Shaping an antibody interface against a chelicerate cystatin

A protein surface crowded with charged side chains is an awkward place to bind. Water already solvates those groups well, so a binder must offer a suitable partner to each charge it covers and find what nonpolar surface it can between them. The target here, a cystatin domain-containing protein from Chelicerata, posed this problem with a largely acidic site spread over a helix and nearby loops.

Target sequence: MPLCGGLSEEVKDADDTVREICEKVRAEVEAKLEKCFPEFTPVKYRTQLVNGINYFVKVHVGDNQHIHVRAHKAFQGEITFSAVQEGKTLEDPLEHFQ

Starting antibody Fv: VH: QVQLQESGPGLVKPSETLSLTCTVSGFSISSADWHWVRQAPGKGLEWLGVIYSGGSTRYNTPFTSRLTISVDTSKNQFSLKLSSVTAADTAVYYCARDDSGVMDHWGQGTLVTVSS VL: EIVLTQSPDFQSVTPKEKVTITCRASQSVDRYLHWYQQKPDQSPKLLIKHATTLVSGIPSRFSGSGSGTDFTLTINSLEAEDAATYYCQQQDRFPLTFGQGTKLEIK

Modelled complex:
């Protein structure tokens, strides 16, 4: 069943895909938030099939503080940063955001 | 166990490019983030920039147009290039490892003098 | 940019006395403030990380306290080898910045 336009129902544990995404976008996230994070570790994520894949990633940034990061991975592999939400907890659900 | 060692020319002419290499031993360069910091003679410490393990970089504002930090994982090294140098760039240059948001291991430093 | 202002700039001290060095940040840096020791012709050496955590191998006479904007490095019983310049450094936000340094000399 395609996920075109919809956010995936499944919440996945972090894997190598989102570890690569975090490595690629960390500097832009920190620049946007004007913060240096002591940690930048993906925990969980959801996906949305678009022209490529949108990743909505819960990222642990140290001291049990979390952010949600949205990034896009094109089918040919290019990763771009899209948006970020601060002030999240481990328990906050991953939902669509712009 | 972790050791960092800066290397490169100690004398650079004005308007040319300062180029330094930090060789890391006892630790994989791909497993941490790495900083360059400098100290002009008799002055305090100035942060230049960082390269993350994933290859992205962040530079201090005055250096964004002149500074390039890069990594060579096959040699376990990272490098600094600073273009268009002047006498104000004379300093001891340090490389450092970032561990959990703190520069915990530093190289011994190398003096670079910018002079005709 | 966050400015870190240390006090004092210079202090001449007697061995075995208590020394206190302060660092004031122009904006809150939470606990993301570190202390370094630098002896002449040497690289900086990390003493205290995250305001209060003593780094492994550093003598217990060193301690750090504070959060937010006001931080303190304490040397509880000064020894001769503690003569050095001390720097605070924040890593809460870019650009990373250092205090101007506090030079300790032995009388």
């Amino acid at each position: 069943m395609p996920l075109c336009g919809g956010l995936s129902e499944e919440v996945k544990d972090a894997d190598d895909t989102v570890r690569e995404i975090c490595e690629k976008v960390r500097a832009e996230v920190e620049a946007k938030l004007e913060k240096c994070f002591p940690e930048f570790t993906p925990v969980k994520y959801r996906t949305q099939l678009v022209n490529g894949i949108n990743y909505f990633v819960k990222v642990h940034v140290g001291d049990n503080q979390h952010i949600h990061v949205r990034a896009h991975k094109a089918f040919q592999g290019e990763i771009t940063f899209s948006a970020v939400q601060e002030g999240k907890t481990l328990e906050d659900p991953l939902e669509h955001f712009q | 166990q972790v050791q960092l060692q800066e290397s490169g020319p100690g004398l650079v002419k004005p308007s040319e490019t300062l180029s330094l290499t930090c060789t890391v031993s006892g630790f994989s360069i791909s497993s941490a983030d790495w900083h360059w910091v400098r100290q002009a003679p008799g002055k305090g410490l100035e942060w230049l920039g960082v390269i993350y393990s994933g290859g992205s970089t962040r530079y201090n504002t005055p250096f964004t147009s002149r500074l390039t930090i890069s990594v060579d994982t096959s040699k376990n090294q990272f490098s600094l290039k600073l273009s268009s140098v002047t006498a104000a760039d004379t300093a001891v240059y340090y490389c450092a490892r970032d561990d959990s948001g703190v520069m915990d291991h530093w190289g011994q430093g190398t003096l670079v003098t910018v002079s005709s | 940019e966050i400015v870190l202002t240390q006090s004092p700039d210079f202090q001449s001290v007697t061995p075995k006395e208590k020394v206190t060095i302060t660092c004031r940040a122009s904006q809150s840096v939470d606990r993301y403030l570190h202390w370094y020791q630098q002896k002449p012709d040497q690289s900086p050496k990390l003493l205290i990380k995250h305001a209060t955590t003593l780094v492994s191998g550093i003598p217990s006479r060193f301690s750090g306290s504070g959060s937010g904007t006001d931080f303190t490095l304490t040397i509880n019983s000064l020894e001769a080898e503690d003569a050095a310049t001390y720097y605070c450094q924040q890593q809460d936000r870019f650009p990373l910045t250092f205090g101007q340094g506090t030079k300790l000399e032995i009388k």

All structures and outcomes below were computed rather than measured, and real binding may differ. Residues are numbered sequentially along each chain, not by an antibody scheme.

At the start, the heavy chain faced the helix: its Asp33 formed a salt bridge with target Arg26, and its Tyr52 hydrogen-bonded to target Glu30. The light chain reached the loops, around target Lys35, Cys36, Pro38 and Asp63.

1. Heavy-chain S56G + R58K scored far below the starting design. In CDR-H2, Ser56 had grazed target Glu23 and Ala27, while Arg58 had rested on target Ala31. The mutant could not be placed reliably on the target, so there were no new contacts to explain the loss, and neither mutation could be singled out.

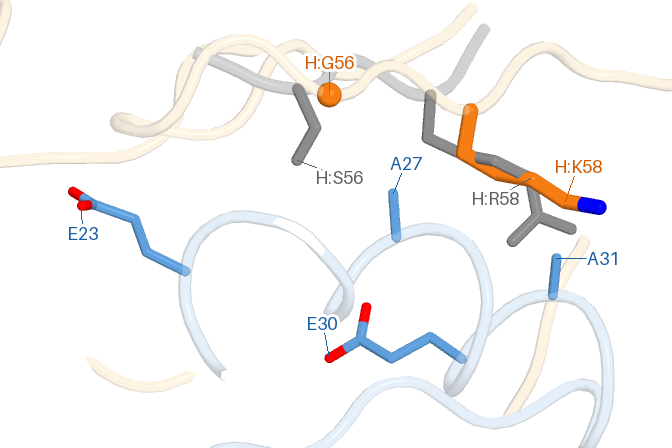
Heavy-chain S56G + R58K near target Glu23, Ala27, Glu30 and Ala31, with old side chains gray, new ones orange and target residues blue. The close-ups each come from a single predicted structure, whose polar contacts are dashed; a bond that most other predictions lack is treated as absent in the text.

2. Heavy-chain S100K + light-chain D92Q improved predicted binding and became the best design so far. Light-chain Gln92 gave up the aspartate's salt bridge to target Lys35 but kept the hydrogen bond to target Cys36, which joined backbone to backbone. Heavy-chain Lys100 in CDR-H3, like the serine, only brushed target Pro38. These contacts did not account for the gain.

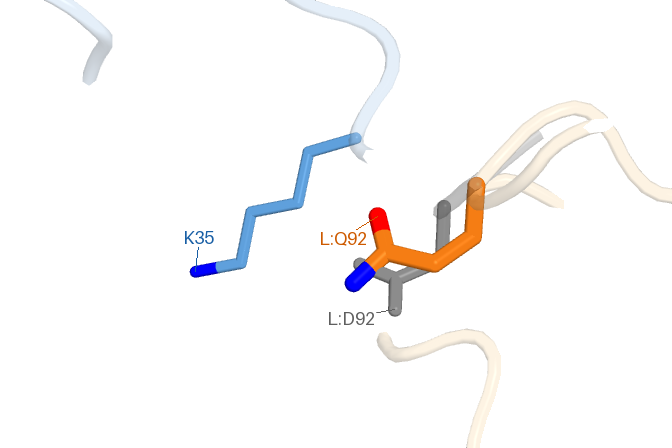
Light-chain D92Q beside target Lys35.

3. Light-chain R93E was predicted to weaken binding sharply and was discarded. Arg93 in CDR-L3 had donated a hydrogen bond to the backbone of target Glu34, and the mutant yielded no dependable binding geometry. Glutamate cannot donate that bond, and its negative charge was probably unwelcome beside Glu34.

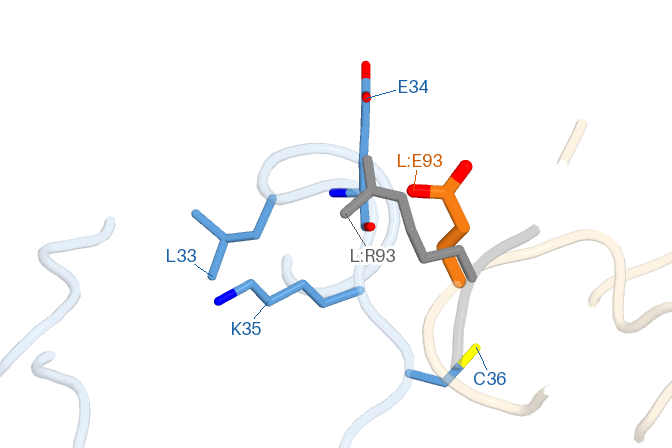
Light-chain R93E with target Leu33, Glu34, Lys35 and Cys36.

4. Light-chain F94M came out ahead in the prediction and was kept. Methionine lay against target Cys36 as phenylalanine had, while heavy-chain Arg58 gained packing on target Ala27 and a salt bridge to target Glu30. The slimmer, more flexible side chain may have let that arginine settle against the helix.

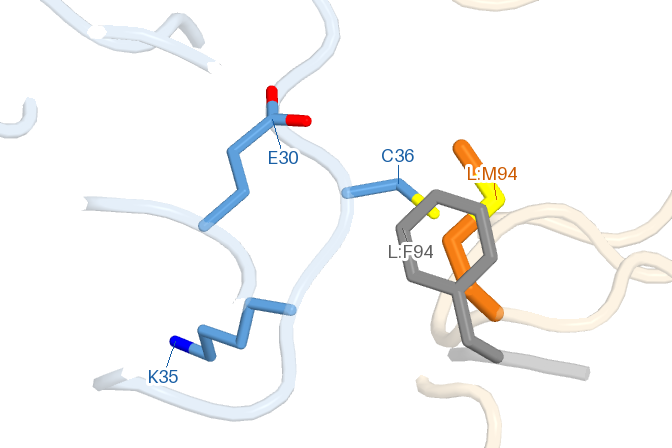
Light-chain F94M among target Glu30, Lys35 and Cys36.

5. Light-chain Q92E left predicted binding about unchanged, so glutamine stayed. Glutamate kept the backbone bond to target Cys36 and restored a salt bridge to target Lys35, but light-chain Tyr32 and Arg93 lost their packing on target Pro38 and Glu34, respectively. The gain and the losses may have cancelled.

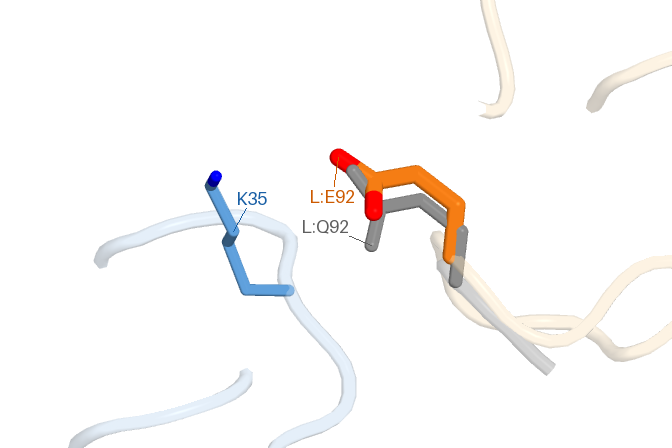
Light-chain Q92E next to target Lys35.

6. With heavy-chain V102A + light-chain R31H + Y32R, the modelled interface improved, and all three mutations were carried forward. In CDR-L1, the salt bridge to target Asp63 moved from position 31 to Arg32, which also packed on target Pro38 as the tyrosine had. Light-chain His31 hydrogen-bonded to Asp63. Heavy-chain position 102 made no lasting target contact before or after. The positive charge may have been better placed, although no mutation was tested alone.

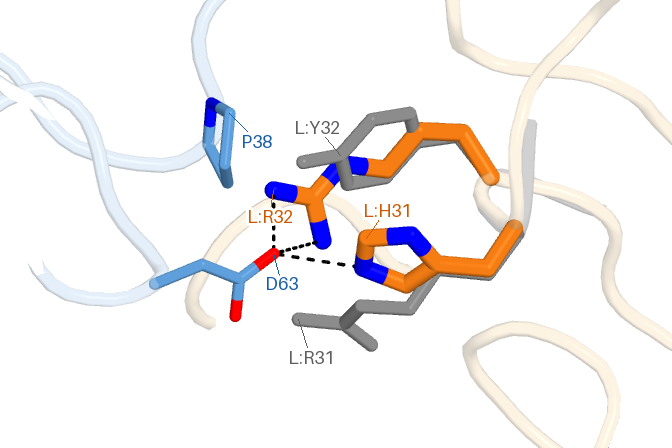
Light-chain R31H + Y32R with target Pro38 and Asp63.

7. Light-chain Q92E, made in this new background, scored about level with the best design so far and was not adopted. The salt bridge to target Lys35 returned, the backbone bond persisted, and light-chain Leu96 gained packing on target Cys36. An exposed ion pair often barely repays the cost of displacing water, which may have applied here.

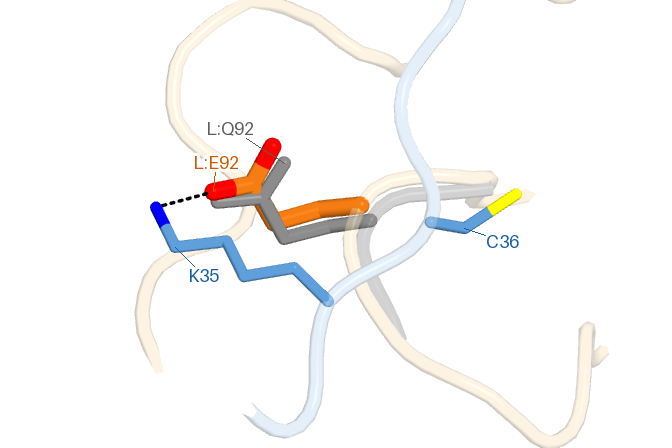
Light-chain Q92E beside target Lys35 and Cys36.

8. Heavy-chain R58M + light-chain H31K + R32W came out far behind in the prediction. Heavy-chain Met58 lay against target Ala27 and Ala31 but could not replace arginine's salt bridge to Glu30. Light-chain Lys31 took over the bridge to target Asp63, while Trp32 packed on that residue and on Pro38. Depriving Glu30 of a charged partner and crowding Asp63 with a large ring were both plausible causes.

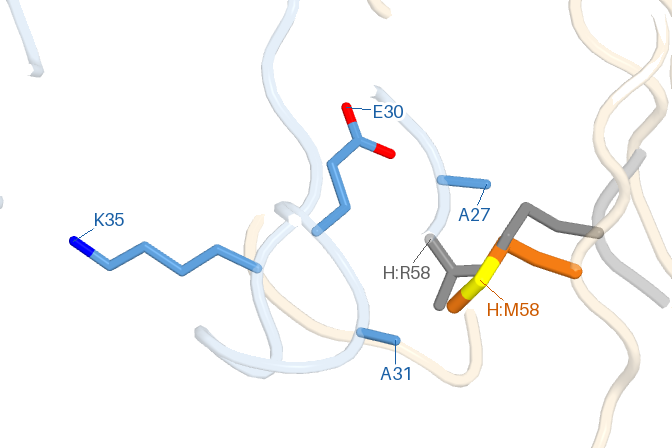
Heavy-chain R58M with target Ala27, Glu30, Ala31 and Lys35.

9. Heavy-chain D99N made no appreciable difference to predicted binding and was left out. Neither side chain at this CDR-H3 position held a steady target contact, which probably explained why removing a negative charge did little, even against an acidic site.

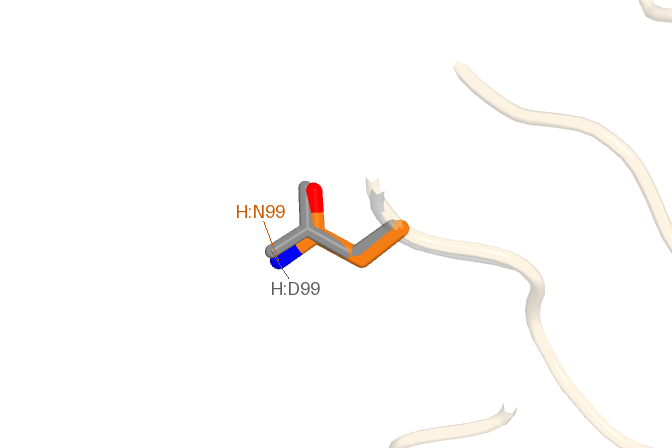
Heavy-chain D99N, with no target residue near enough to be drawn.

10. Light-chain H31N + Q92E roughly tied with the best design so far, which was retained. Asn31 only skimmed target Asp63, where histidine had made a hydrogen bond. Glu92 again paired with target Lys35, and heavy-chain Arg58 added packing on target Glu30. These exchanges seemed either minor or balanced.

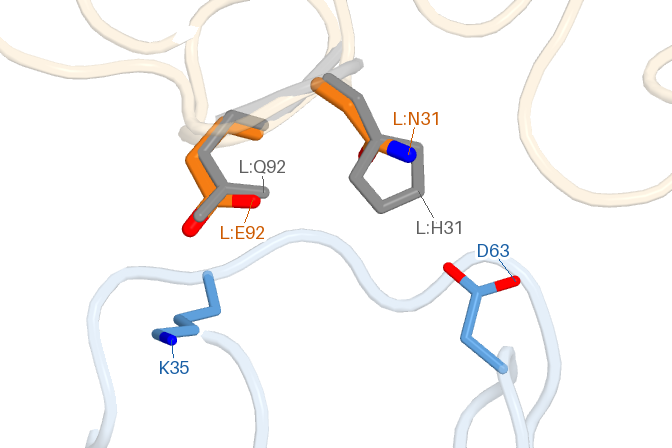
Light-chain H31N + Q92E with target Lys35 and Asp63.

11. After heavy-chain S56G + light-chain Q92W, predicted binding was essentially unchanged, and neither mutation was kept. Heavy-chain Gly56 lost serine's faint contacts with the helix. Light-chain Trp92 leaned on target Lys35 and preserved the backbone bond to Cys36, suggesting that the main chain mattered most there. Tolerance of glycine also cast suspicion on R58K in the first mutant, though the backgrounds differed.

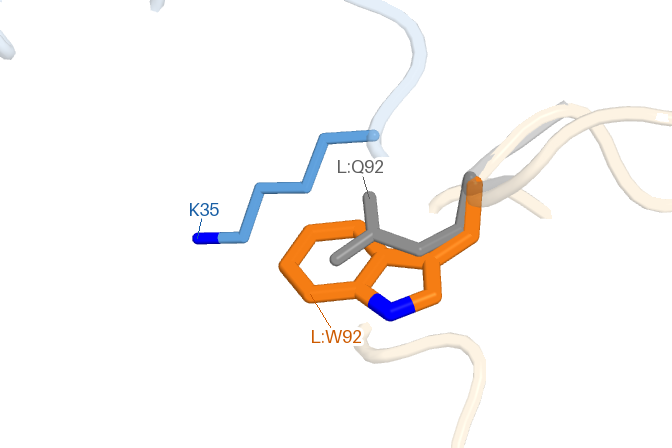
Light-chain Q92W beside target Lys35.

12. Light-chain R93K came out about even in the prediction, leaving arginine in place. Arg93 had by now been making both a salt bridge to target Glu34 and a hydrogen bond to its backbone. Lysine kept the bridge and traded the hydrogen bond for packing. Set beside R93E, this suggested that charge counted for more than the shape of the basic group.

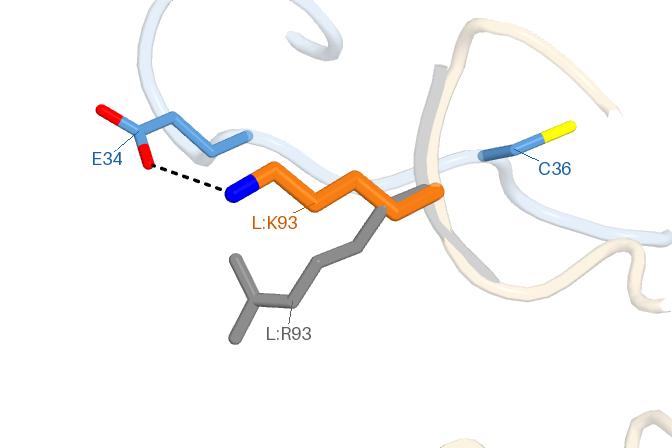
Light-chain R93K with target Glu34 and Cys36.

13. With light-chain R32Y + Q92E, the modelled interface deteriorated markedly. Tyr32 offered target Asp63 a hydrogen bond in place of a salt bridge and lost the packing on Pro38. Glu92 made only its backbone bond, although heavy-chain Tyr52 gained packing on target Glu30. Since Q92E alone had been neutral, the loss probably came from removing the arginine in this setting, perhaps because the two mutations together made the binder more negative.

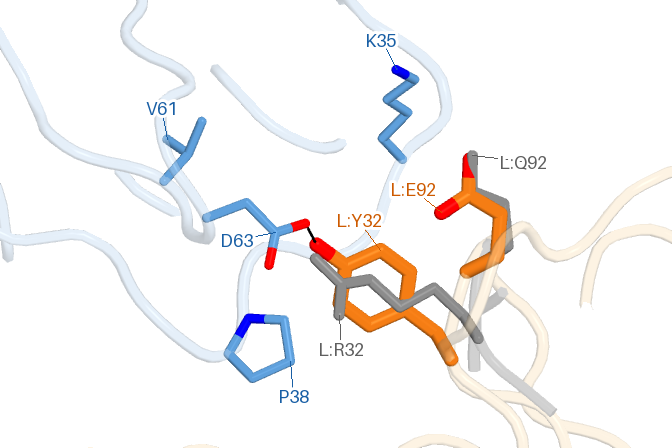
Light-chain R32Y + Q92E with target Lys35, Pro38, Val61 and Asp63.

14. Light-chain H31R + Q92D + M94R greatly reduced predicted binding. Arg31 lost touch with target Asp63, Asp92 paired with target Lys35, and Arg94 bridged to target Glu30 while still lying on Cys36. Meanwhile, the salt bridges from heavy-chain Arg58 to Glu30 and from light-chain Arg93 to Glu34 disappeared, and light-chain Arg32 came near the like charge of Lys35. The new ion pairs appeared to displace established ones, and added hydrogen bonds to target Ala27 and Gln65 did not compensate.

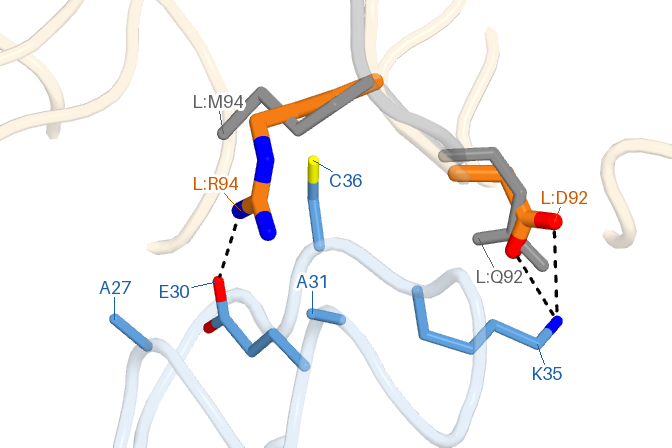
Light-chain Q92D + M94R with target Ala27, Glu30, Ala31, Lys35 and Cys36.

15. Heavy-chain S56I + light-chain R32Y + R93K was predicted to strengthen binding and was kept. Heavy-chain Ile56 touched the helix as lightly as serine had. Light-chain Tyr32 gave up target Pro38 and Asp63 and merely grazed Gln65, while light-chain Lys93 kept the bridge to Glu34. Elsewhere, heavy-chain Lys100 gained a salt bridge to target Glu39, heavy-chain Tyr52 packed on Glu30, and light-chain Gln91 covered Pro38, though heavy-chain Arg58 left Ala27. The new contacts may have made light-chain Arg32 dispensable, but no single mutation could be credited.

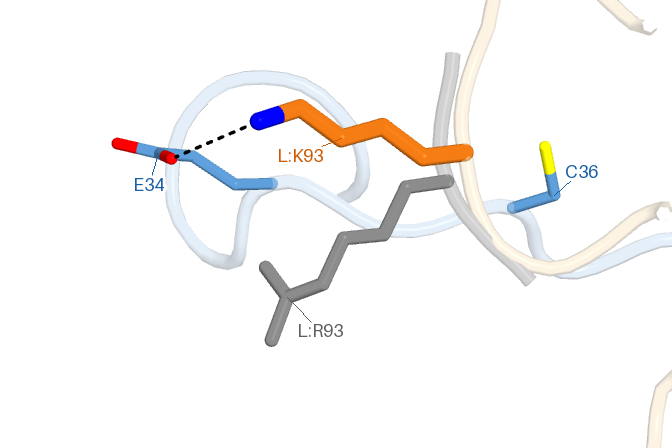
Light-chain R93K near target Glu34 and Cys36.

This last mutant was the best overall, scoring far above the start with a confidently predicted interface. It carried heavy-chain S56I + S100K + V102A and light-chain R31H + D92Q + R93K + F94M, with light-chain position 32 back at its original tyrosine.

Final sequence: VH: QVQLQESGPGLVKPSETLSLTCTVSGFSISSADWHWVRQAPGKGLEWLGVIYSGGITRYNTPFTSRLTISVDTSKNQFSLKLSSVTAADTAVYYCARDDKGAMDHWGQGTLVTVSS VL: EIVLTQSPDFQSVTPKEKVTITCRASQSVDHYLHWYQQKPDQSPKLLIKHATTLVSGIPSRFSGSGSGTDFTLTINSLEAEDAATYYCQQQQKMPLTFGQGTKLEIK

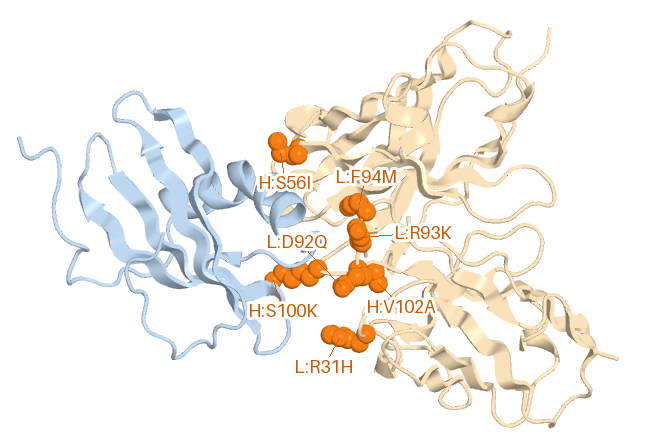
The final complex, with the target pale blue, the binder pale orange and side chains that differ from the start shown as orange spheres.

The predictions favored a binder that met the target's glutamates with well-placed basic side chains: heavy-chain Arg58 for Glu30, heavy-chain Lys100 for Glu39, and lysine or arginine at light-chain position 93 for Glu34. Heavy-chain Asp33 and Tyr52, never varied, held target Arg26 and Glu30 on the helix. In the light chain, flexible Met94 suited target Cys36, Gln91 covered target Pro38, and position 92 supplied a backbone hydrogen bond with every side chain tried. A salt bridge to target Lys35 brought no clear benefit, and one to Asp63 was dispensable in the final arrangement. The predictions disfavored an acid at light-chain position 93, along with combinations that replaced heavy-chain Arg58, introduced a rival for its glutamate, or removed a light-chain positive charge while adding a negative one.